# Minibinder design against a Persephonella bS18 acetyltransferase

The target is [ribosomal protein bS18]-alanine N-acetyltransferase from Persephonella.

Target sequence: MKIKKKDLRIADFRQEYLPQVEEILKENFQYPWSSQKILSSNSFSVKKVVIYENKILGFFSGEIIFSEGSITMIAVKKEFQNKGIGSFIMDWFIKLTKEKGVKDIWLEVSEKNKKAIRFYEKLGFIVENVRKNYYRDGSDALIMRLPVNAW

Starting minibinder sequence: MEEEIEKQFKKDLLKVRGVNEKQAKKIVKKLKKLKKDITSDEEFEETIKELVKEINDMAAVLKVIALSYDFLKELNQ

Predicted complex (target, then binder):
């Protein structure tokens, strides 16, 4: 099935989407978030889904905390990966952070997740720090930053 | 009730990487003193960053800021 970008939309996460988001995370991660973590939020939370027709194709969780943004989860349904959906979500979030005067976007990614690292590097993220043995599999976390209003 | 909110907040702070007991106590004390006297979001952000300045991990610092903001919000209800 061909995806037309004009038919993709970003919507607020809603509890009714939980089963579809759980499925997406389970197929993408060895240790997927629990239902409670998917549902949790704070005063700064930004949680969205990508909808195509009646299907949830992606999930985004991040925060905008005054001058700083963060991404805590981004995932795309496996059969629809490599079709620009991840970029669609990221372009939207970067635009939102610029509109809100955010200076930087931060994220954490496993050193072993080479595909995600390449994706973030193409968007302009740079490695700022490393957390040794951060993940359950003993892998290091790369702390990456994107300056969104740096010139 | 404030005691329970404070206890939970301190517990959550100690889960953040790099936050020790001394820092958690300082944050709680400072926020209880400030309550409604914060003049801007920028002032709040800078206050927390100073309290945890020895943490070189912005992701951890951002978690402290978010927890602290929600704590003040609960205290002021």
């Amino acid at each position: 099935m061909k995806i037309k970008k004009k038919d993709l939309r970003i919507a607020d996460f809603r509890q009714e989407y939980l089963p579809q988001v759980e499925e997406i995370l389970k197929e993408n991660f060895q240790y997927p978030w629990s239902s409670q973590k998917i549902l949790s939020s704070n005063s700064f939370s930004v949680k969205k889904v990508v909808i195509y027709e009646n299907k949830i194709l992606g999930f985004f969780s991040g925060e905008i905390i005054f001058s700083e943004g963060s991404i805590t989860m981004i995932a795309v349904k496996k059969e629809f990966q490599n079709k620009g959906i991840g970029s669609f979500i990221m372009d939207w979030f970067i635009k939102l952070t610029k509109e809100k005067g955010v200076k930087d976007i931060w994220l954490e990614v496993s050193e072993k997740n080479k595909k995600a690292i390449r994706f973030y590097e193409k968007l302009g993220f740079i490695v700022e720090n490393v957390r040794k043995n951060y993940y359950r599999d003993g892998s290091d976390a790369l702390i990456m930053r994107l300056p969104v209003n740096a010139w | 009730m404030e005691e329970e909110i404070e206890k939970q907040f301190k517990k959550d702070l100690l889960k953040v990487r790099g936050v020790n007991e001394k820092q958690a106590k300082k944050i709680v004390k400072k926020l209880k003193k400030l309550k409604k006297d914060i003049t801007s979001d920028e002032e709040f952000e800078e206050t927390i960053k100073e309290l945890v300045k020895e943490i070189n991990d912005m992701a951890a610092v951002l978690k402290v800021i978010a927890l602290s903001y929600d704590f003040l919000k609960e205290l002021n209800q």

All structures and binding changes described here are computed predictions, not experimental observations.

## Round 1: I65->E + D70->F

Carrying I65->E + D70->F, the binder is predicted to attach far less firmly than its parent, the starting design. In the parent's helix 4, I65 rests against the target's own I65 and F66, while binder D70 hydrogen-bonds to target S43. The variant cannot be placed reliably on the target. A charge at a hydrophobic contact or the loss of a hydrogen-bonding side chain could each be responsible. The parent stays.

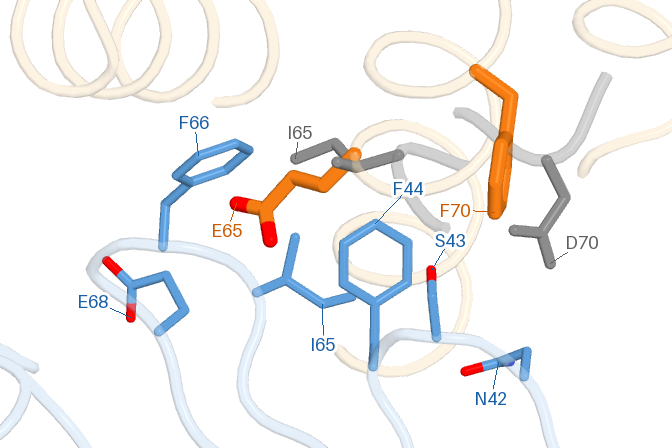
Binder I65->E + D70->F near target S43, F44, I65 and F66, with old side chains in gray, new ones in orange and target residues in blue. Here and below, any dashes link polar atoms that lie close in one sampled model; the discussion ignores those that don't recur across predictions.

## Round 2: E46->K

The E46->K substitution leaves predicted affinity about the same. This helix 3 position makes no lasting target contact as either glutamate or lysine, which probably explains why it tolerates a charge reversal. The parent keeps E46.

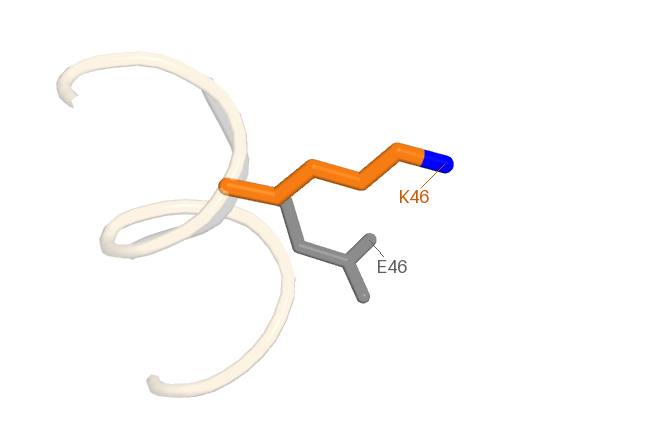
Binder E46->K, with no target residue close enough to be drawn.

## Round 3: D41->N + M58->P

For D41->N + M58->P, predicted binding moves sharply downward. In the parent, D41 in helix 3 lies against target F66, and M58 in helix 4 against target W106. The variant has no dependable bound arrangement. Proline replaces a long, flexible side chain and constrains the backbone, but this round alone cannot assign the loss to either substitution. The pair is dropped.

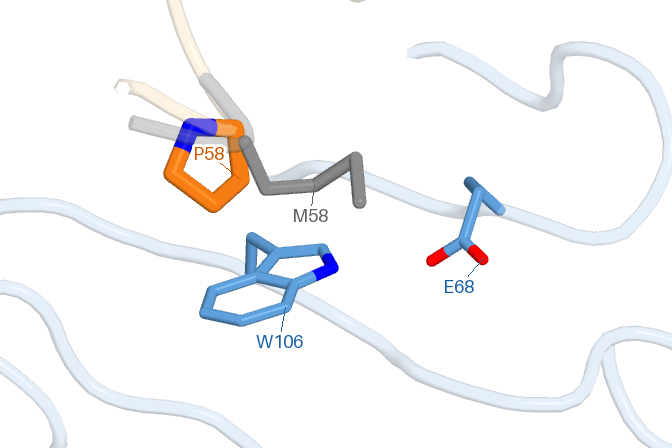
Binder M58->P beside target E68 and W106.

## Round 4: D41->N + L72->W

What D41->N + L72->W does is boost predicted binding. Binder N41 keeps the contact with target F66, and a neutral amide may suit that aromatic ring better than a carboxylate. Position 72 in helix 4 has no consistent target contact before or after, so the contacts do not reveal which substitution helps. The result does suggest that N41 is not the main problem in round 3. This variant becomes the parent.

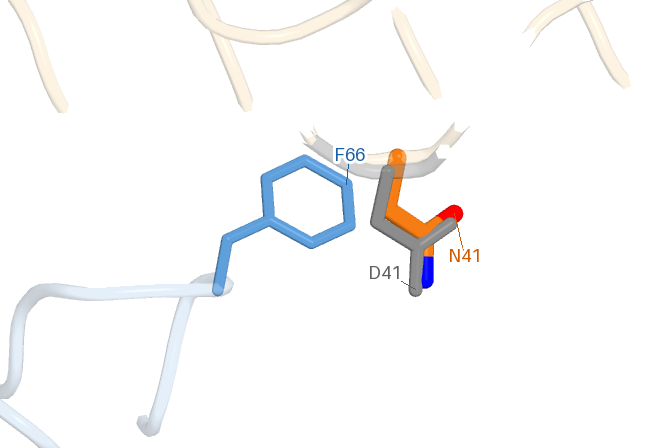
Binder D41->N beside target F66.

## Round 5: E45->L

As a variant of the parent, E45->L is a weaker predicted binder. Binder E45 in helix 3 touches target F66 and hydrogen-bonds to target S67, although it sits near the like charge of target E68. Leucine keeps the F66 contact and removes the charge, but gives up the hydrogen bond. Binder F44 and I65 also lose touch with F66. These losses appear to outweigh any relief from repulsion, and E45 stays.

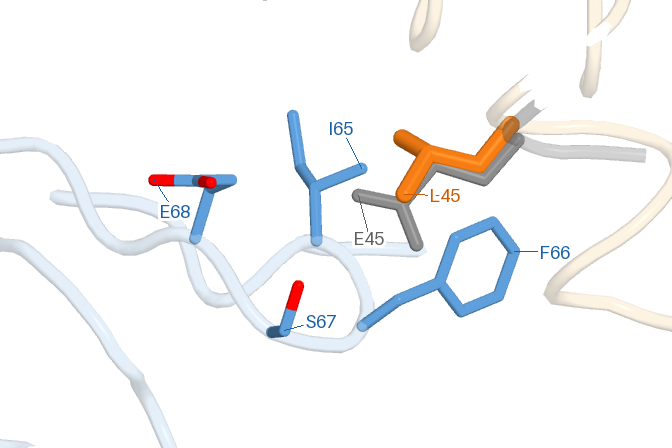
Binder E45->L with target I65, F66, S67 and E68.

## Round 6: A60->Q + A66->L

The A60->Q + A66->L mutant is expected to bind far less avidly than the parent. Both positions are in helix 4. Binder A60 only grazes target R131, and Q60 only grazes target E108 and R131. Binder A66 sits against target F44, and leucine extends to target N42 as well.

Meanwhile, binder Y69 loses its contact with target S43, and binder D70 loses a hydrogen bond to it. The larger residue at 66 may push this stretch of helix away, though its effect is not isolated. Neither substitution is kept.

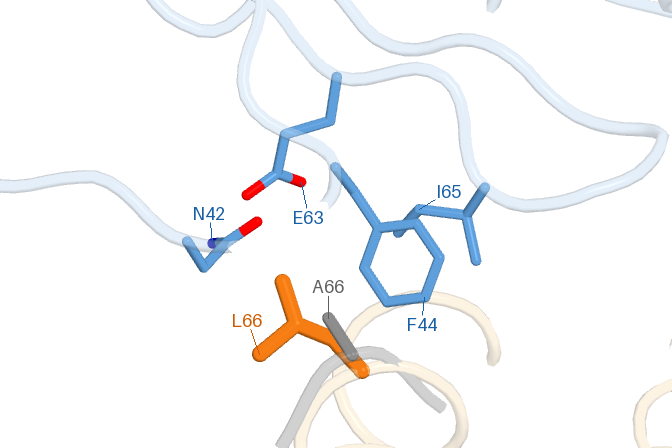
Binder A66->L with target N42, F44, E63 and I65.

## Round 7: A59->L + I65->L

Carrying A59->L + I65->L, the binder is predicted to attach more firmly. In helix 4, binder A59 reaches only target E108, whereas leucine spreads across target W106, L107, E108 and I143. Binder L65 keeps the contacts with target I65 and F66.

Elsewhere, binder K63 is no longer close to the like charge of target R131, binder L62 leaves target I65, and binder D70 loses its hydrogen bond to the target S43 backbone. Fuller hydrophobic packing at 59 is a plausible source of the gain, but L65 may contribute. Both pass into the new parent.

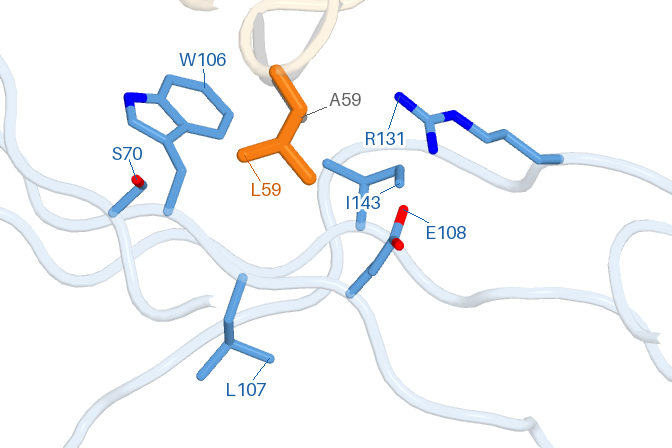
Binder A59->L with target W106, L107, E108 and I143.

## Round 8: L59->F + A60->E

The L59->F + A60->E pair compromises predicted affinity. Binder F59 meets target S70, W106 and E108 but no longer L107 or I143. Binder E60 gains a salt bridge to target R131, yet binder K63 returns to the vicinity of that positive charge, and the backbone hydrogen bond between binder N56 and target N129 disappears. The flat ring may fit less well than leucine, and the new salt bridge does not rescue the pair. The parent is unchanged.

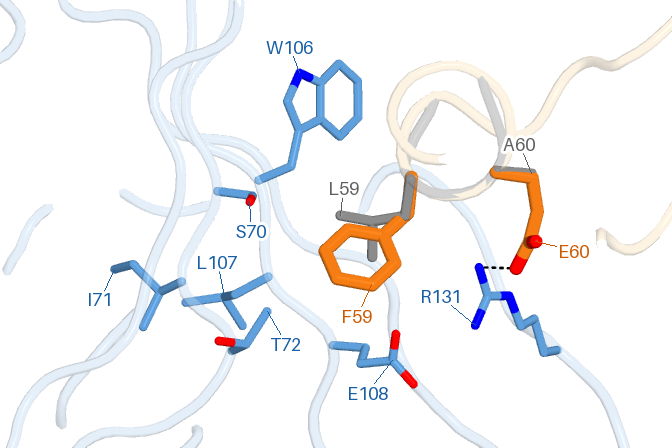
Binder L59->F + A60->E with target S70, W106, E108 and R131.

## Round 9: K49->I + D57->G

For K49->I + D57->G, the direction of predicted binding is steeply downward. In the parent, K49 in helix 3 forms a salt bridge with target E68, and D57 in the following loop forms one with target R131. Isoleucine makes no stable contact, and glycine only brushes R131. The backbone hydrogen bond of binder N56 shifts from target N129 to R131, and binder R17 stops resting against R131. Lost charge pairing is the likely cause, perhaps compounded by a looser loop. Both substitutions are dropped.

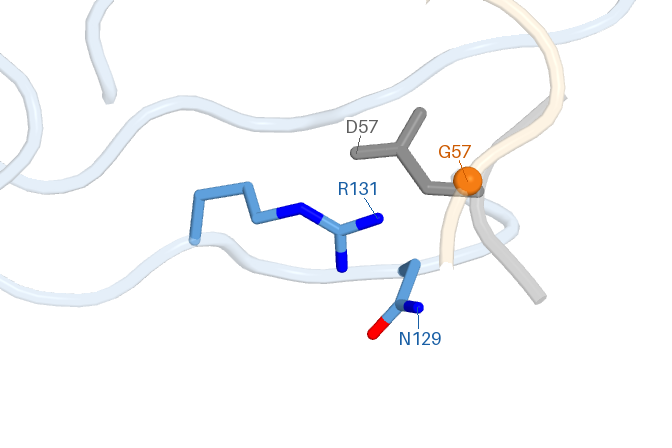
Binder D57->G near target N129 and R131.

## Round 10: M58->V + L65->Q

What M58->V + L65->Q does is greatly reduce predicted binding. The parent uses M58 against target W106 and L65 against target I65 and F66. No trustworthy complex emerges for the variant, so any explanation rests on chemistry. Valine is shorter than methionine and less favorable in a helix, while glutamine brings a polar amide to a hydrophobic patch. The parent stays.

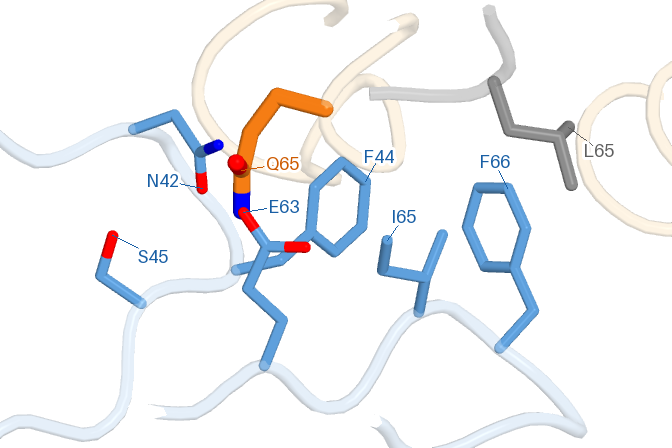
Binder L65->Q near target F44, I65 and F66, with the variant laid onto the earlier design's pose.

## Round 11: N41->Y + K49->H

As a variant of the parent, N41->Y + K49->H is a much weaker predicted binder. Binder Y41 still contacts target F66, but H49 loses the salt bridge with target E68, as might be expected of a shorter, mostly neutral side chain. Binder Y69 also leaves F66, possibly displaced by the new ring, and binder N56 loses its hydrogen bond to target N129. Regained contacts from binder L62 and D70 do not compensate. As in round 9, replacing K49 accompanies a large loss without being isolated. Neither substitution is kept.

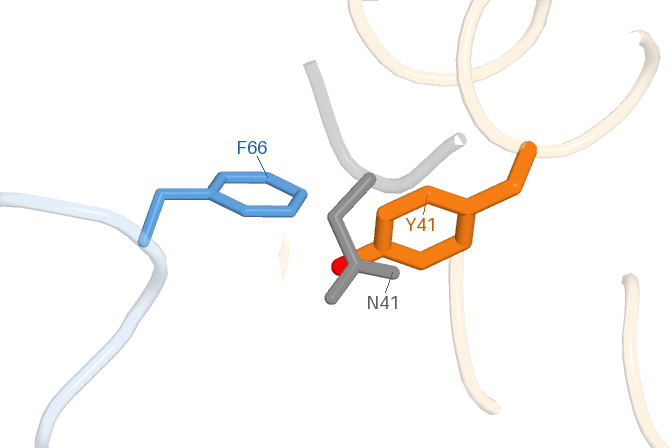
Binder N41->Y beside target F66, with the old binder laid onto the new pose.

## Round 12: L59->Q

The L59->Q mutant is expected to bind far less avidly than the parent. Glutamine retains only target E108, giving up W106, L107 and I143. A new hydrogen bond from binder E45 to the target S67 backbone does not offset this. Because the substitution stands alone, it is good evidence that this site favors a hydrophobic side chain over a polar one of similar size. L59 stays.

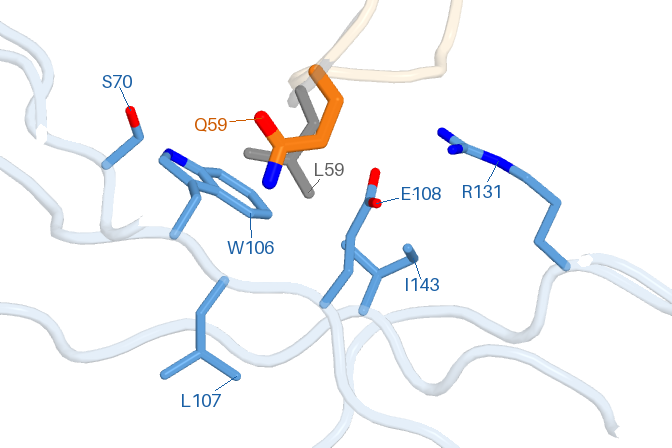
Binder L59->Q with target W106, L107, E108 and I143.

## Round 13: N56->S

Carrying N56->S, the binder is predicted to attach more firmly. In the loop before helix 4, binder N56 makes a backbone hydrogen bond to target N129, whereas serine only skims that residue. Farther away, binder E45 gains a hydrogen bond to the target S67 backbone. A smaller loop residue may let the helices settle differently, but the local contacts do not explain the gain. This variant becomes the parent.

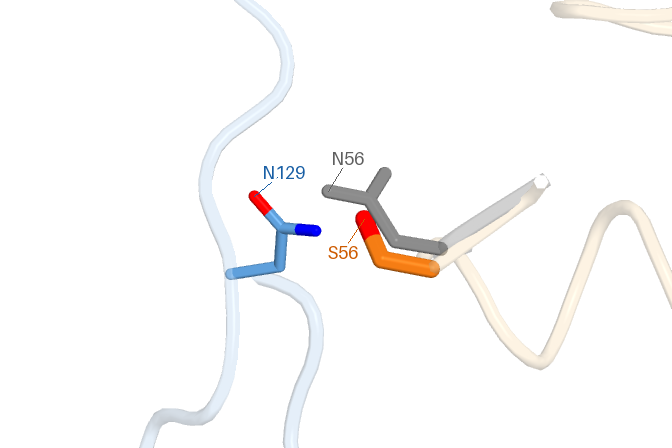
Binder N56->S beside target N129.

## Round 14: M58->P

The M58->P substitution compromises predicted affinity. At the start of binder helix 4, proline keeps the contact with target W106 and adds target I143, but binder E45 loses its hydrogen bond to the target S67 backbone. Flexible methionine may adapt to the tryptophan better than a rigid proline ring, so reaching an extra residue need not mean a better fit. M58 stays.

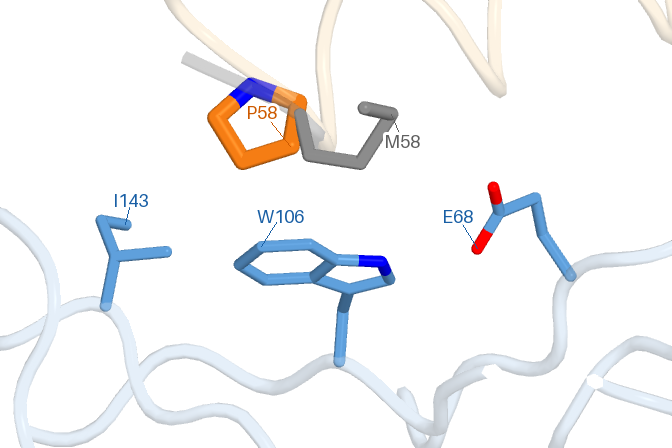
Binder M58->P with target E68, W106 and I143.

## Round 15: M58->P + A60->V

For M58->P + A60->V, predicted binding heads sharply downward. Binder P58 contacts target W106 without reaching I143, and binder E45 again loses its bond to the target S67 backbone. Binder V60, like alanine, hardly reaches target R131. The loss exceeds that of proline alone, which suggests an added cost from valine, perhaps because its branched side chain suits the helix poorly. The parent is retained.

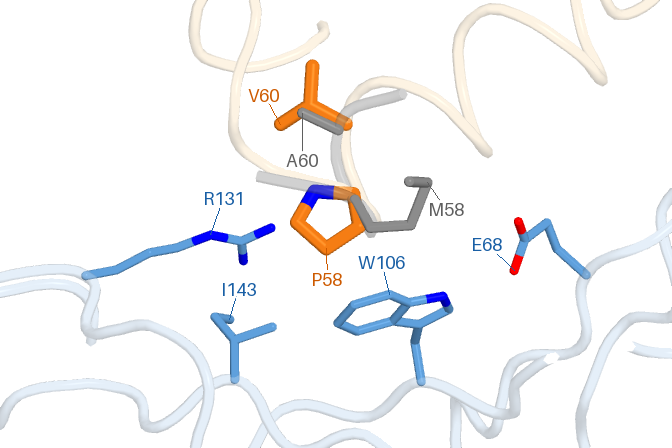
Binder M58->P + A60->V with target E68, W106, R131 and I143.

## Round 16: D57->L + A66->V

What D57->L + A66->V does is severely reduce predicted binding. Leucine cannot make the salt bridge that joins binder D57 to target R131, and valine adds bulk where binder A66 meets target F44. The variant's placement is too uncertain to read contacts from. Either substitution could be harmful, in keeping with rounds 6 and 9, and neither is carried forward.

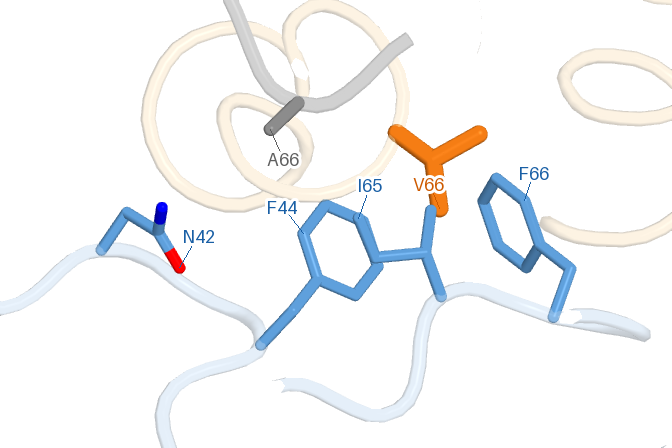
Binder A66->V near target N42, F44, I65 and F66, with the variant laid onto the earlier design's pose.

## Round 17: L59->F + L65->A

As a variant of the parent, L59->F + L65->A is a far weaker predicted binder. Binder F59 keeps target W106, L107 and E108 but misses I143, as in round 8. Binder A65 makes only glancing contact with target F44, I65 and F66. The salt bridge from binder K49 to target E68 also goes, along with the bond from binder E45 to the target S67 backbone. Adding bulk at one point of helix 4 and removing it at another may shift the whole interface. The parent stays.

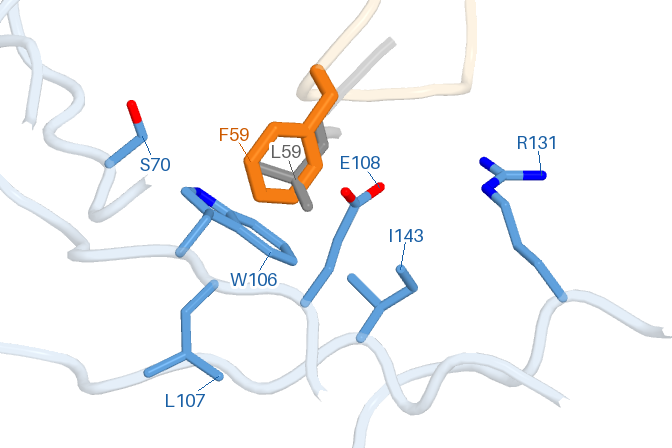
Binder L59->F with target W106, L107, E108 and I143.

## Round 18: D57->T + Y69->M

The D57->T + Y69->M mutant is expected to bind much less avidly than the parent. Binder T57 lies against target R131 and I143 but forms no salt bridge. In helix 4, M69 keeps target F44 and F66 while losing S43. Binder S56 gains hydrogen bonds to target N129 and R131, binder R17 trades target R131 for Y134, and binder L59 loses target I143. The new contacts apparently cannot replace the charge at 57, the aromatic ring at 69, or both. The pair is dropped.

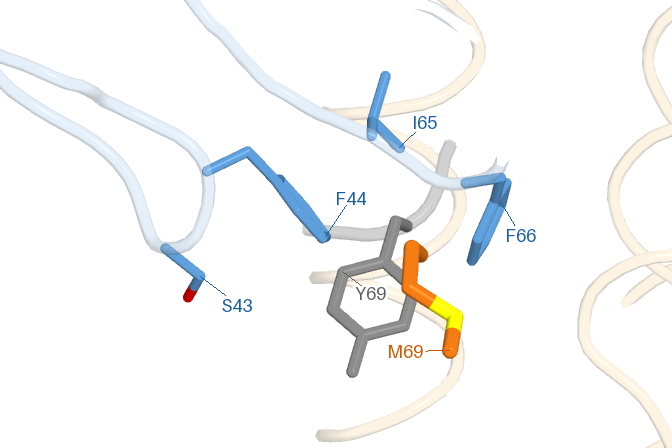
Binder Y69->M with target S43, F44, I65 and F66.

## Final design

The best design is the parent established in round 13. It carries D41->N + N56->S + A59->L + I65->L + L72->W and is predicted to bind far better than the start, with a confidently modelled interface.

Final sequence: MEEEIEKQFKKDLLKVRGVNEKQAKKIVKKLKKLKKDITSNEEFEETIKELVKEISDMLAVLKVLALSYDFWKELNQ

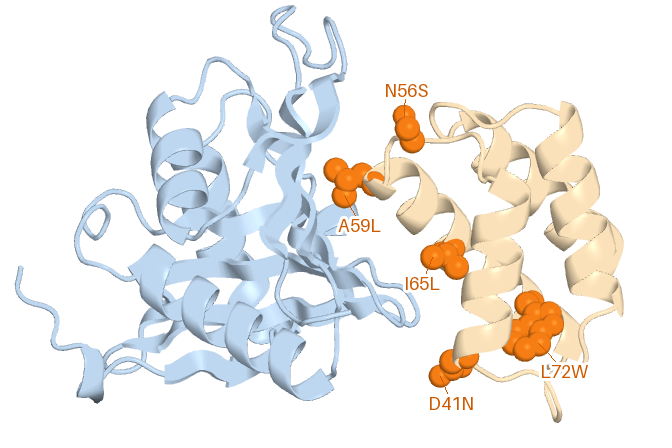
The whole final complex, with the target in pale blue, the binder in pale orange and side chains that differ from the start as orange spheres.

## What the target wants from a binder

The predictions favor a closely fitted hydrophobic face on binder helix 4. Leucine is the best residue tried at 59, covering target W106, L107, E108 and I143, and methionine is preferred at 58, against W106. Binder L65, a small A66 and an aromatic Y69 cover the patch formed by target F44, I65 and F66, although the evidence for these comes from paired substitutions. Binder N41 and F44 meet F66 from helix 3.

Around this core, the predictions favor polar anchors: binder E45 hydrogen-bonded to target S67, binder D70 and K73 to target S43, and salt bridges from binder K49 to target E68 and binder D57 to target R131. Of these, only E45 is tested alone. Serine is favored at binder 56, and N41 with W72 as a pair, for reasons the contacts leave open.

The predictions argue against a polar residue at binder 59, proline at 58 and leucine at 45. With less certainty about individual causes, they also disfavor phenylalanine at 59, polar or very small residues at 65, added bulk at 60 or 66, and removing the charge at 49 or 57.